User: The target is a DUF3280 domain-containing protein from Roseibium, and the binder is a nanobody, each numbered sequentially along the chain shown.

Target: MRGFIAALTSIAMMSAASAEGLRHGAKVAFLGLGFVDMSTEGAYNGVRADETERLALVERLVEQRFLDEGLMLVDLAPIENKLANIANPGQCYGCDIRFGQTLGADYAVAGSVHKISNLIVSMNLSVKDVRTGEILRAMAVDVRSNTDTSWRRGMTYILKNGVFRD

Starting nanobody: QVKLEESGGGLVQAGGSLRLSCAASGSTLSSYFMGWFRQAPGKEREFVADIEWSTGTTYYADSVKGRFTIYRDNYKNTVYLQMNSLKPEDTAVYYCNAHDEDTFQDYWGQGTQVTVSS

This is the structural model for those sequences.
Amino acid sequence: MRGFIAALTSIAMMSAASAEGLRHGAKVAFLGLGFVDMSTEGAYNGVRADETERLALVERLVEQRFLDEGLMLVDLAPIENKLANIANPGQCYGCDIRFGQTLGADYAVAGSVHKISNLIVSMNLSVKDVRTGEILRAMAVDVRSNTDTSWRRGMTYILKNGVFRD
Amino acid sequence: QVKLEESGGGLVQAGGSLRLSCAASGSTLSSYFMGWFRQAPGKEREFVADIEWSTGTTYYADSVKGRFTIYRDNYKNTVYLQMNSLKPEDTAVYYCNAHDEDTFQDYWGQGTQVTVSS
């Protein structure tokens, strides 16, 4: 009876465990959220100070949820200058995997907020395996206003139902 | 499916008051936020206020804080928006919104006109 039956059971359990969550104690490189302003208002007026603060608020919400789930956030200092030149770490032609490798992370996490208008804002977050480049978790939602409350609710939904689903 | 029925709009002089009502039917509201958005002519629909049904916690747009009060009646499945110290800038169609946190779906009322004359 060998290892064959145990191996089949282990494979099934590994699949179920992978579907249930990220590895406890794993190192996460959270590269932040890009802000992509596609609105007529943004083209005319630029990025508002409240939107910059709101992005930081949502980034902190993501960081806190990963910590609450028992993962470790790696220090971004080694890539800080390079990351500062990336407008959208959620869509950067593989820079997230390369940064994750440089930082010794197990997962690379990034996303973006797309302002379509003050009524329609889309946001997404993804978790990738740094070793394989595989997307392990990803979700996008649309929210119905450009407010602190609306952005917080959207990312909370992504974290609960897309990243840390039971 | 939630159905929303708004009432209470109208014409009022600046400095006056109105109360909007929105009755929900067809679902329990325990996972919902309910409230209002508004849309002035030529502008995008914007958030005004909402209330988390299960807790009663309220949220307001900065432009209405201190003037508008949102509250609910659990027995009537109705949310109210008390609008005081109205300004011409508050002139808009006000839409009731029900947002279900469990499905991330939104339901909208037909809208009620509020007109504030100077």

Expert: Every structure here, and every gain, loss or lack of change in binding, is a computed estimate rather than a measurement.

User: What does D50S do in the first trial?

Expert: D50S is predicted to bind better and becomes the working design. Asp50, in the binder's CDR2, forms a salt bridge with target Arg153, whereas serine has no lasting partner. The nanobody shifts: its Phe33 moves from target Arg153 to Arg144, its Phe37 moves from Leu119 to Ile120, and its Phe47 meets Leu119. The gain may come from this repacking.

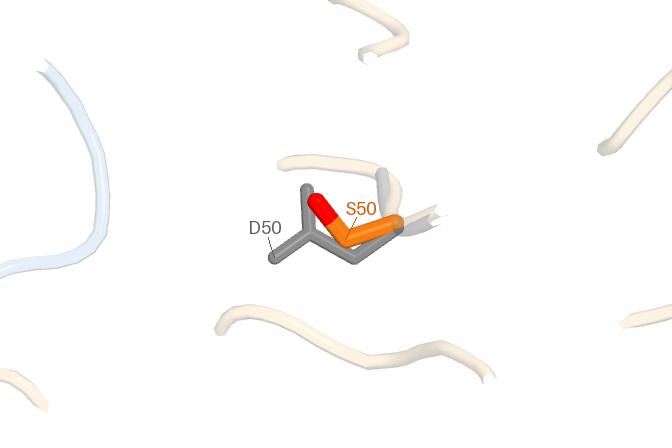
D50S, with the old binder laid onto the new pose; close-ups show the old side chain in gray, the new in orange and any target residues in blue. Only one of the repeated predictions is pictured each time, with dashes for its possible hydrogen bonds; the discussion ignores those that don't recur across predictions.

User: What about N97Y?

Expert: With N97Y, predicted binding is far worse. Asn97 in CDR3 hydrogen-bonds to target Arg144, and the tyrosine variant has no reliable placement on the target. The larger ring may not fit this particular arrangement.

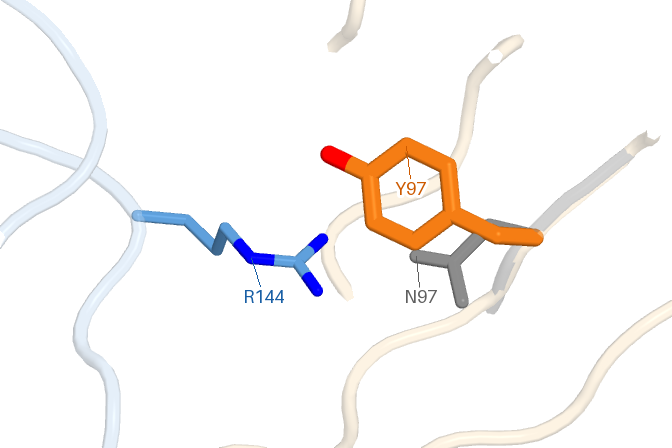
N97Y beside target Arg144.

User: How does F33D fare?

Expert: F33D is predicted to bind worse. Phe33 in CDR1 rests against target Arg144 and Ser145, while aspartate only grazes Arg144. The pose shifts, and binder Phe47, Tyr59 and Glu101 each lose some packing, which a new backbone hydrogen bond from Glu101 to target Arg153 apparently cannot offset.

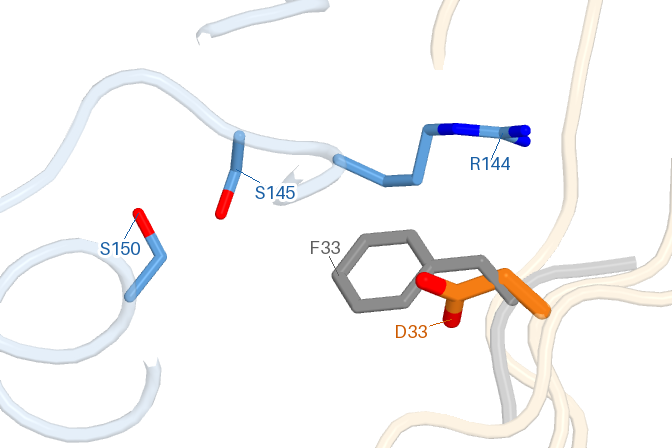
F33D with target Arg144, Ser145 and Ser150.

User: And F33Q+Y59F+E101D?

Expert: This combination is also expected to bind worse. Binder Gln33 still meets target Arg144, and Phe59 in CDR2 still meets Leu119, but both lose Ser145. In CDR3, Glu101 lies against target Val143, hydrogen-bonds to Ser150 and the Arg144 backbone, and forms a salt bridge with Arg153. The shorter aspartate makes only a backbone hydrogen bond to Arg153. Any of these losses could contribute.

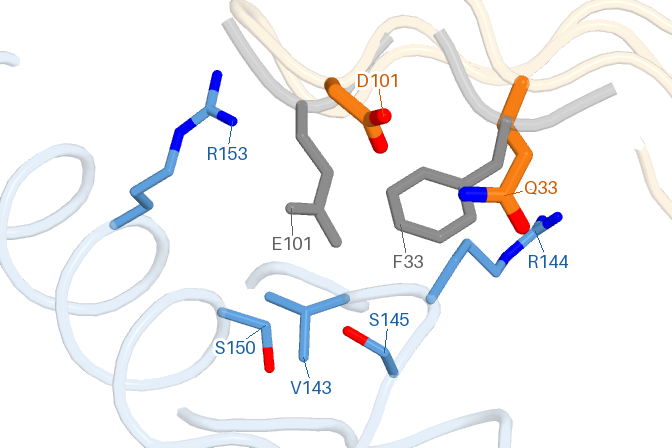
E101D and F33Q with target Val143, Arg144, Ser145, Ser150 and Arg153.

User: What happens with F33D+S50D+N97Y?

Expert: The trio is predicted to bind far better and becomes the working design. The restored Asp50 and the new Asp33 both form salt bridges with target Arg153, while Tyr97 lies against target Arg144 in place of asparagine's hydrogen bond. The pose shifts again: binder Phe37 returns from target Ile120 to Leu119, binder Phe47 leaves both, and binder Glu44 gains hydrogen bonds to Ser117 and the Leu119 backbone.

F33D and N97Y each hurt alone alongside Ser50, so their value seems to depend on their neighbours and the pose. No single substitution can take the credit.

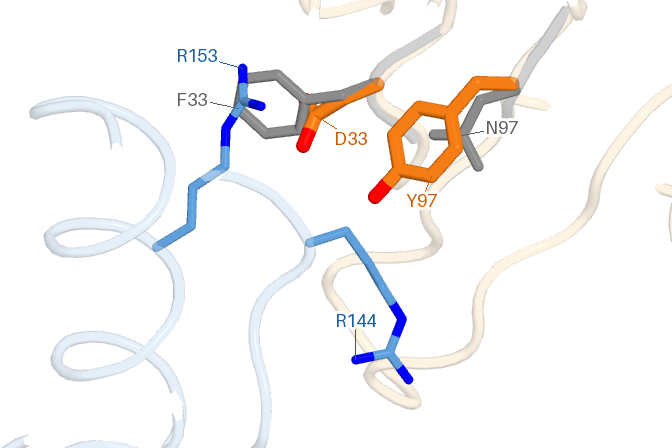
F33D and N97Y with target Arg144 and Arg153.

User: What does Y59I+Y97F+T103S do?

Expert: Predicted binding is far worse, with no dependable pose. In the working design, Tyr59 sits against target Thr149 and hydrogen-bonds to Arg152, Tyr97 lies on Arg144, and Thr103 in CDR3 just brushes Tyr157. Losing either tyrosine's hydroxyl, or the ring at 59, could matter, but this trial cannot separate the effects.

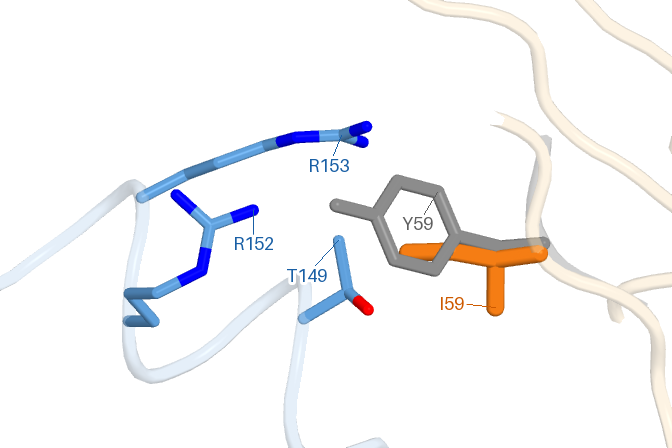
Y59I with target Thr149, Arg152 and Arg153.

User: How about D50F+Y59Q+E101L?

Expert: That variant is predicted to bind far worse, and its position on the target is uncertain. Binder Asp50 and Glu101 both form salt bridges with target Arg153, which hydrophobic replacements cannot do. The lost charge is a plausible cause, though the Tyr59 ring is removed too.

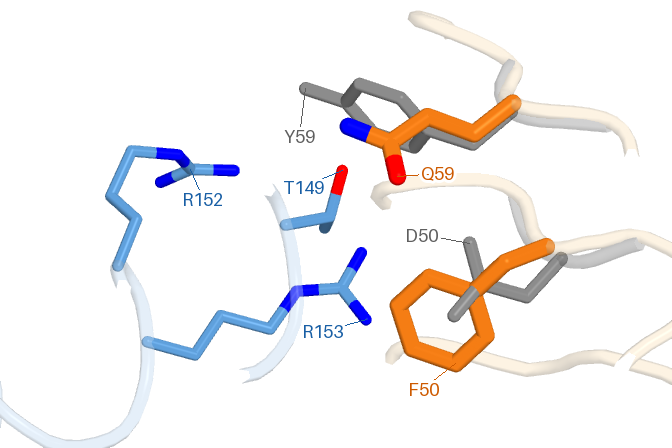
Y59Q and D50F with target Thr149, Arg152 and Arg153.

User: What is the result of F104D?

Expert: F104D makes modelled binding far worse. Phe104 in CDR3 nestles among target Val141, Val143, Arg153, Gly154 and Tyr157, where a strand meets a helix. Aspartate yields no credible pose, probably because a small charged group suits this largely nonpolar patch poorly, even with an arginine nearby.

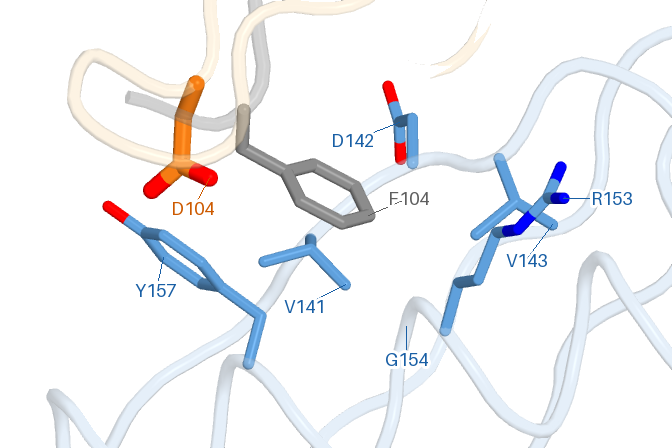
F104D with target Val141, Val143, Arg153, Gly154 and Tyr157.

User: And T103W, next door?

Expert: T103W is predicted to bind far worse. Tryptophan, like threonine, only skims target Tyr157, so its bulk adds no packing. Elsewhere, binder Glu44 loses its packing and hydrogen bond with target Leu119, but the contacts do not fully explain so large a drop.

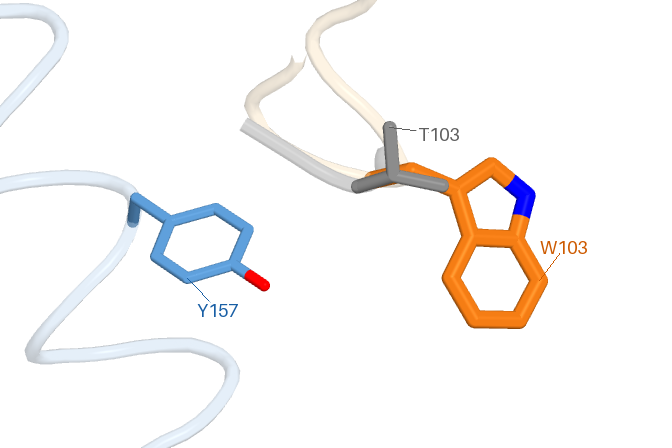
T103W beside target Tyr157.

User: What does D106Q do?

Expert: The prediction for D106Q is far worse binding, without a trustworthy pose. Asp106 in CDR3 forms a salt bridge with target Arg144. Glutamine is polar but neutral, which suggests that the negative charge matters here.

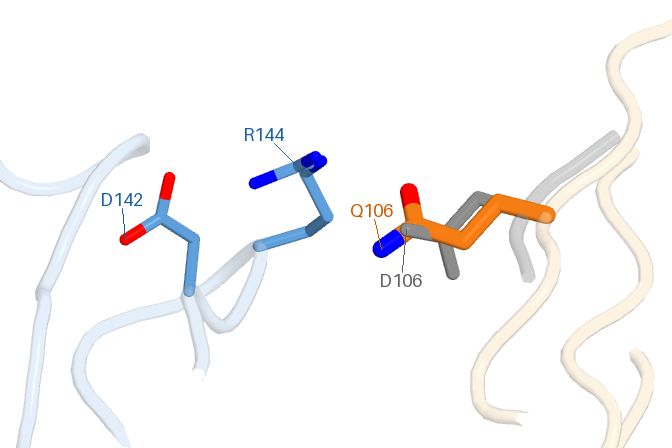
D106Q with target Asp142 and Arg144.

User: How does T103I fare?

Expert: It too is expected to bind far worse. Isoleucine stays at the fringe of target Tyr157, and binder Glu44 again loses its hold on target Leu119. Both replacements at 103 are larger and more hydrophobic than threonine and might disturb the loop, though the contacts do not establish this.

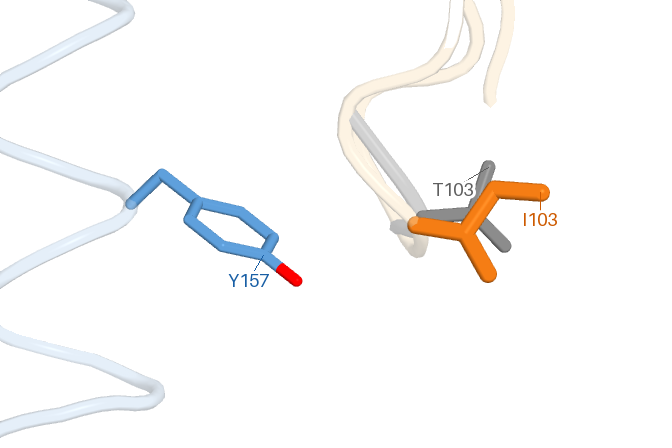
T103I beside target Tyr157.

User: What about F104W?

Expert: F104W is predicted to bind better and joins the working design. Tryptophan keeps the packing against target Val141, Arg153, Gly154 and Tyr157, gives up Val143, and adds a hydrogen bond to the Asp142 backbone. Its ring offers an NH donor that phenylalanine lacks, which may explain the gain, even as binder Glu44 loses its hydrogen bond to target Leu119.

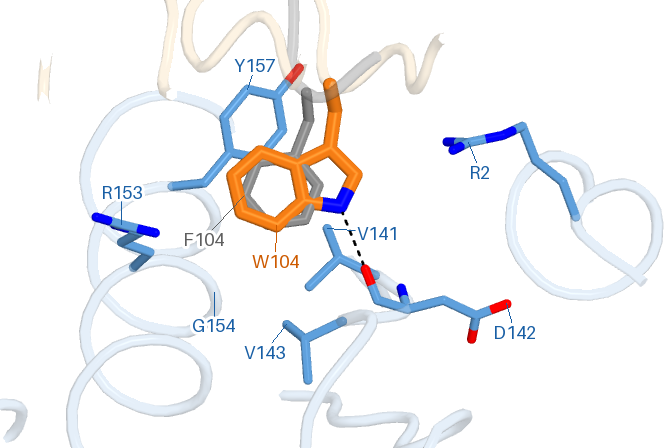
F104W with target Val141, Asp142, Val143, Arg153, Gly154 and Tyr157.

User: What happens with Q105M?

Expert: Predicted binding is about the same, so the working design keeps Gln105. Neither side chain at this CDR3 position makes a persistent contact with the target, which is consistent with the lack of effect.

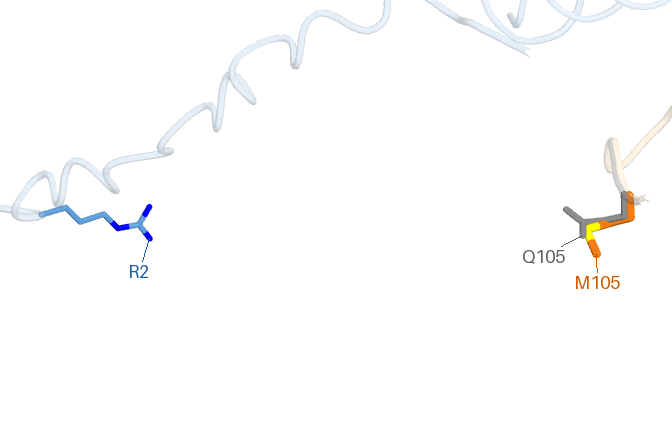
Q105M with target Arg2.

User: And W104Q?

Expert: W104Q is predicted to bind far worse, and no reliable complex emerges. Glutamine can donate a hydrogen bond but has no broad ring to cover the target between Val141 and Tyr157. Together with F104D, this points to aromatic packing as the position's main role.

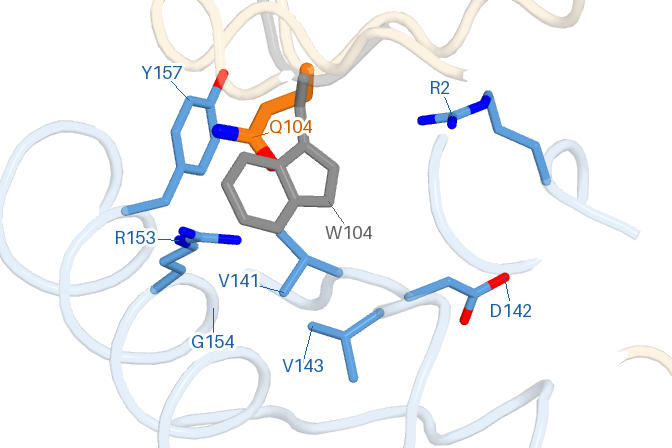
W104Q with target Val141, Asp142, Val143, Arg153, Gly154 and Tyr157.

User: What does D50I+E101K+D102Y do?

Expert: Computed binding becomes far worse, and the pose is unresolved. Binder Asp50 and Glu101 both pair with target Arg153; isoleucine removes one charge and lysine reverses the other, possibly repelling the arginine. Asp102 in CDR3 has only glancing contact with target Tyr157 and Lys160, but its substitution may contribute as well.

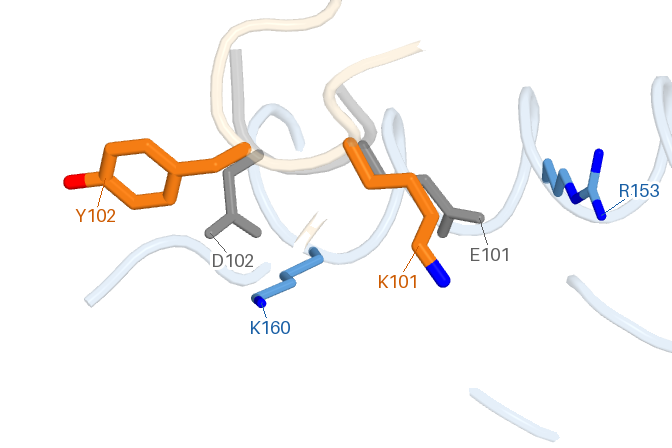
E101K and D102Y with target Arg153 and Lys160.

User: How about Y59A?

Expert: With Y59A, the nanobody is predicted to bind worse. Alanine scarcely reaches target Thr149 and loses the hydrogen bond to Arg152, suggesting that tyrosine's reach and hydroxyl are useful against this helix.

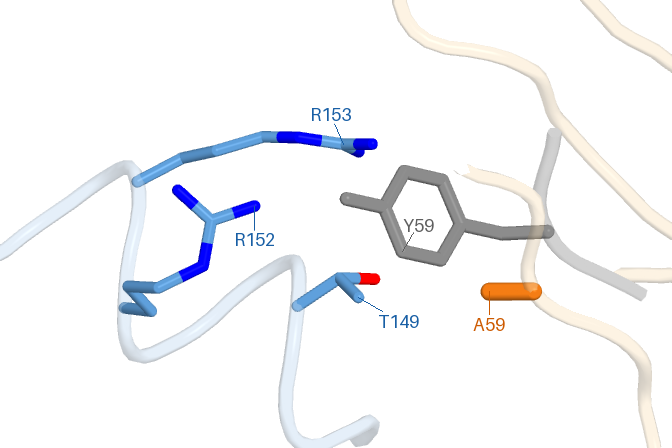
Y59A with target Thr149, Arg152 and Arg153.

User: Which design is best overall?

Expert: The best carries F33D+N97Y+F104W, with the original Asp50 restored. It is predicted to bind far better than the starting nanobody, and its interface is modelled with confidence.

Final nanobody: QVKLEESGGGLVQAGGSLRLSCAASGSTLSSYDMGWFRQAPGKEREFVADIEWSTGTTYYADSVKGRFTIYRDNYKNTVYLQMNSLKPEDTAVYYCYAHDEDTWQDYWGQGTQVTVSS

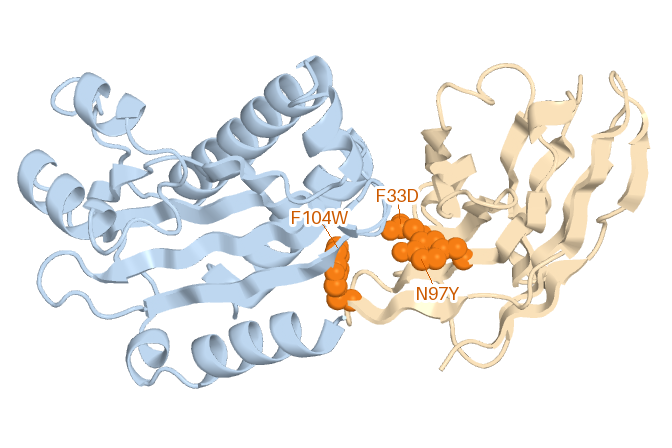
The final complex, with the target in pale blue, the binder in pale orange and side chains that differ from the start as orange spheres.

User: What does this target want from a binder?

Expert: The predictions favor acidic side chains around the target's arginines. Binder Asp33, Asp50, Glu52 and Glu101 all pair with target Arg153, Glu52 also pairs with Arg152, and Asp106 pairs with Arg144. They also favor a large aromatic at binder position 104, preferably tryptophan, to cover the patch between strand and helix and hydrogen-bond to the target's Asp142 backbone.

Binder tyrosines add support, Tyr59 against target Thr149 and Arg152, and Tyr97 against Arg144. Framework Phe37, Glu44 and Arg45 gather around target Leu119, and Phe47 meets Ser145, though no trial substitutes them.

The predictions argue against small or polar residues at 104, bulkier hydrophobic ones at 103, trimming Tyr59, and removing acids from the final interface. Asp33 and Tyr97 are favored as a set with Asp50, so the three are best kept together.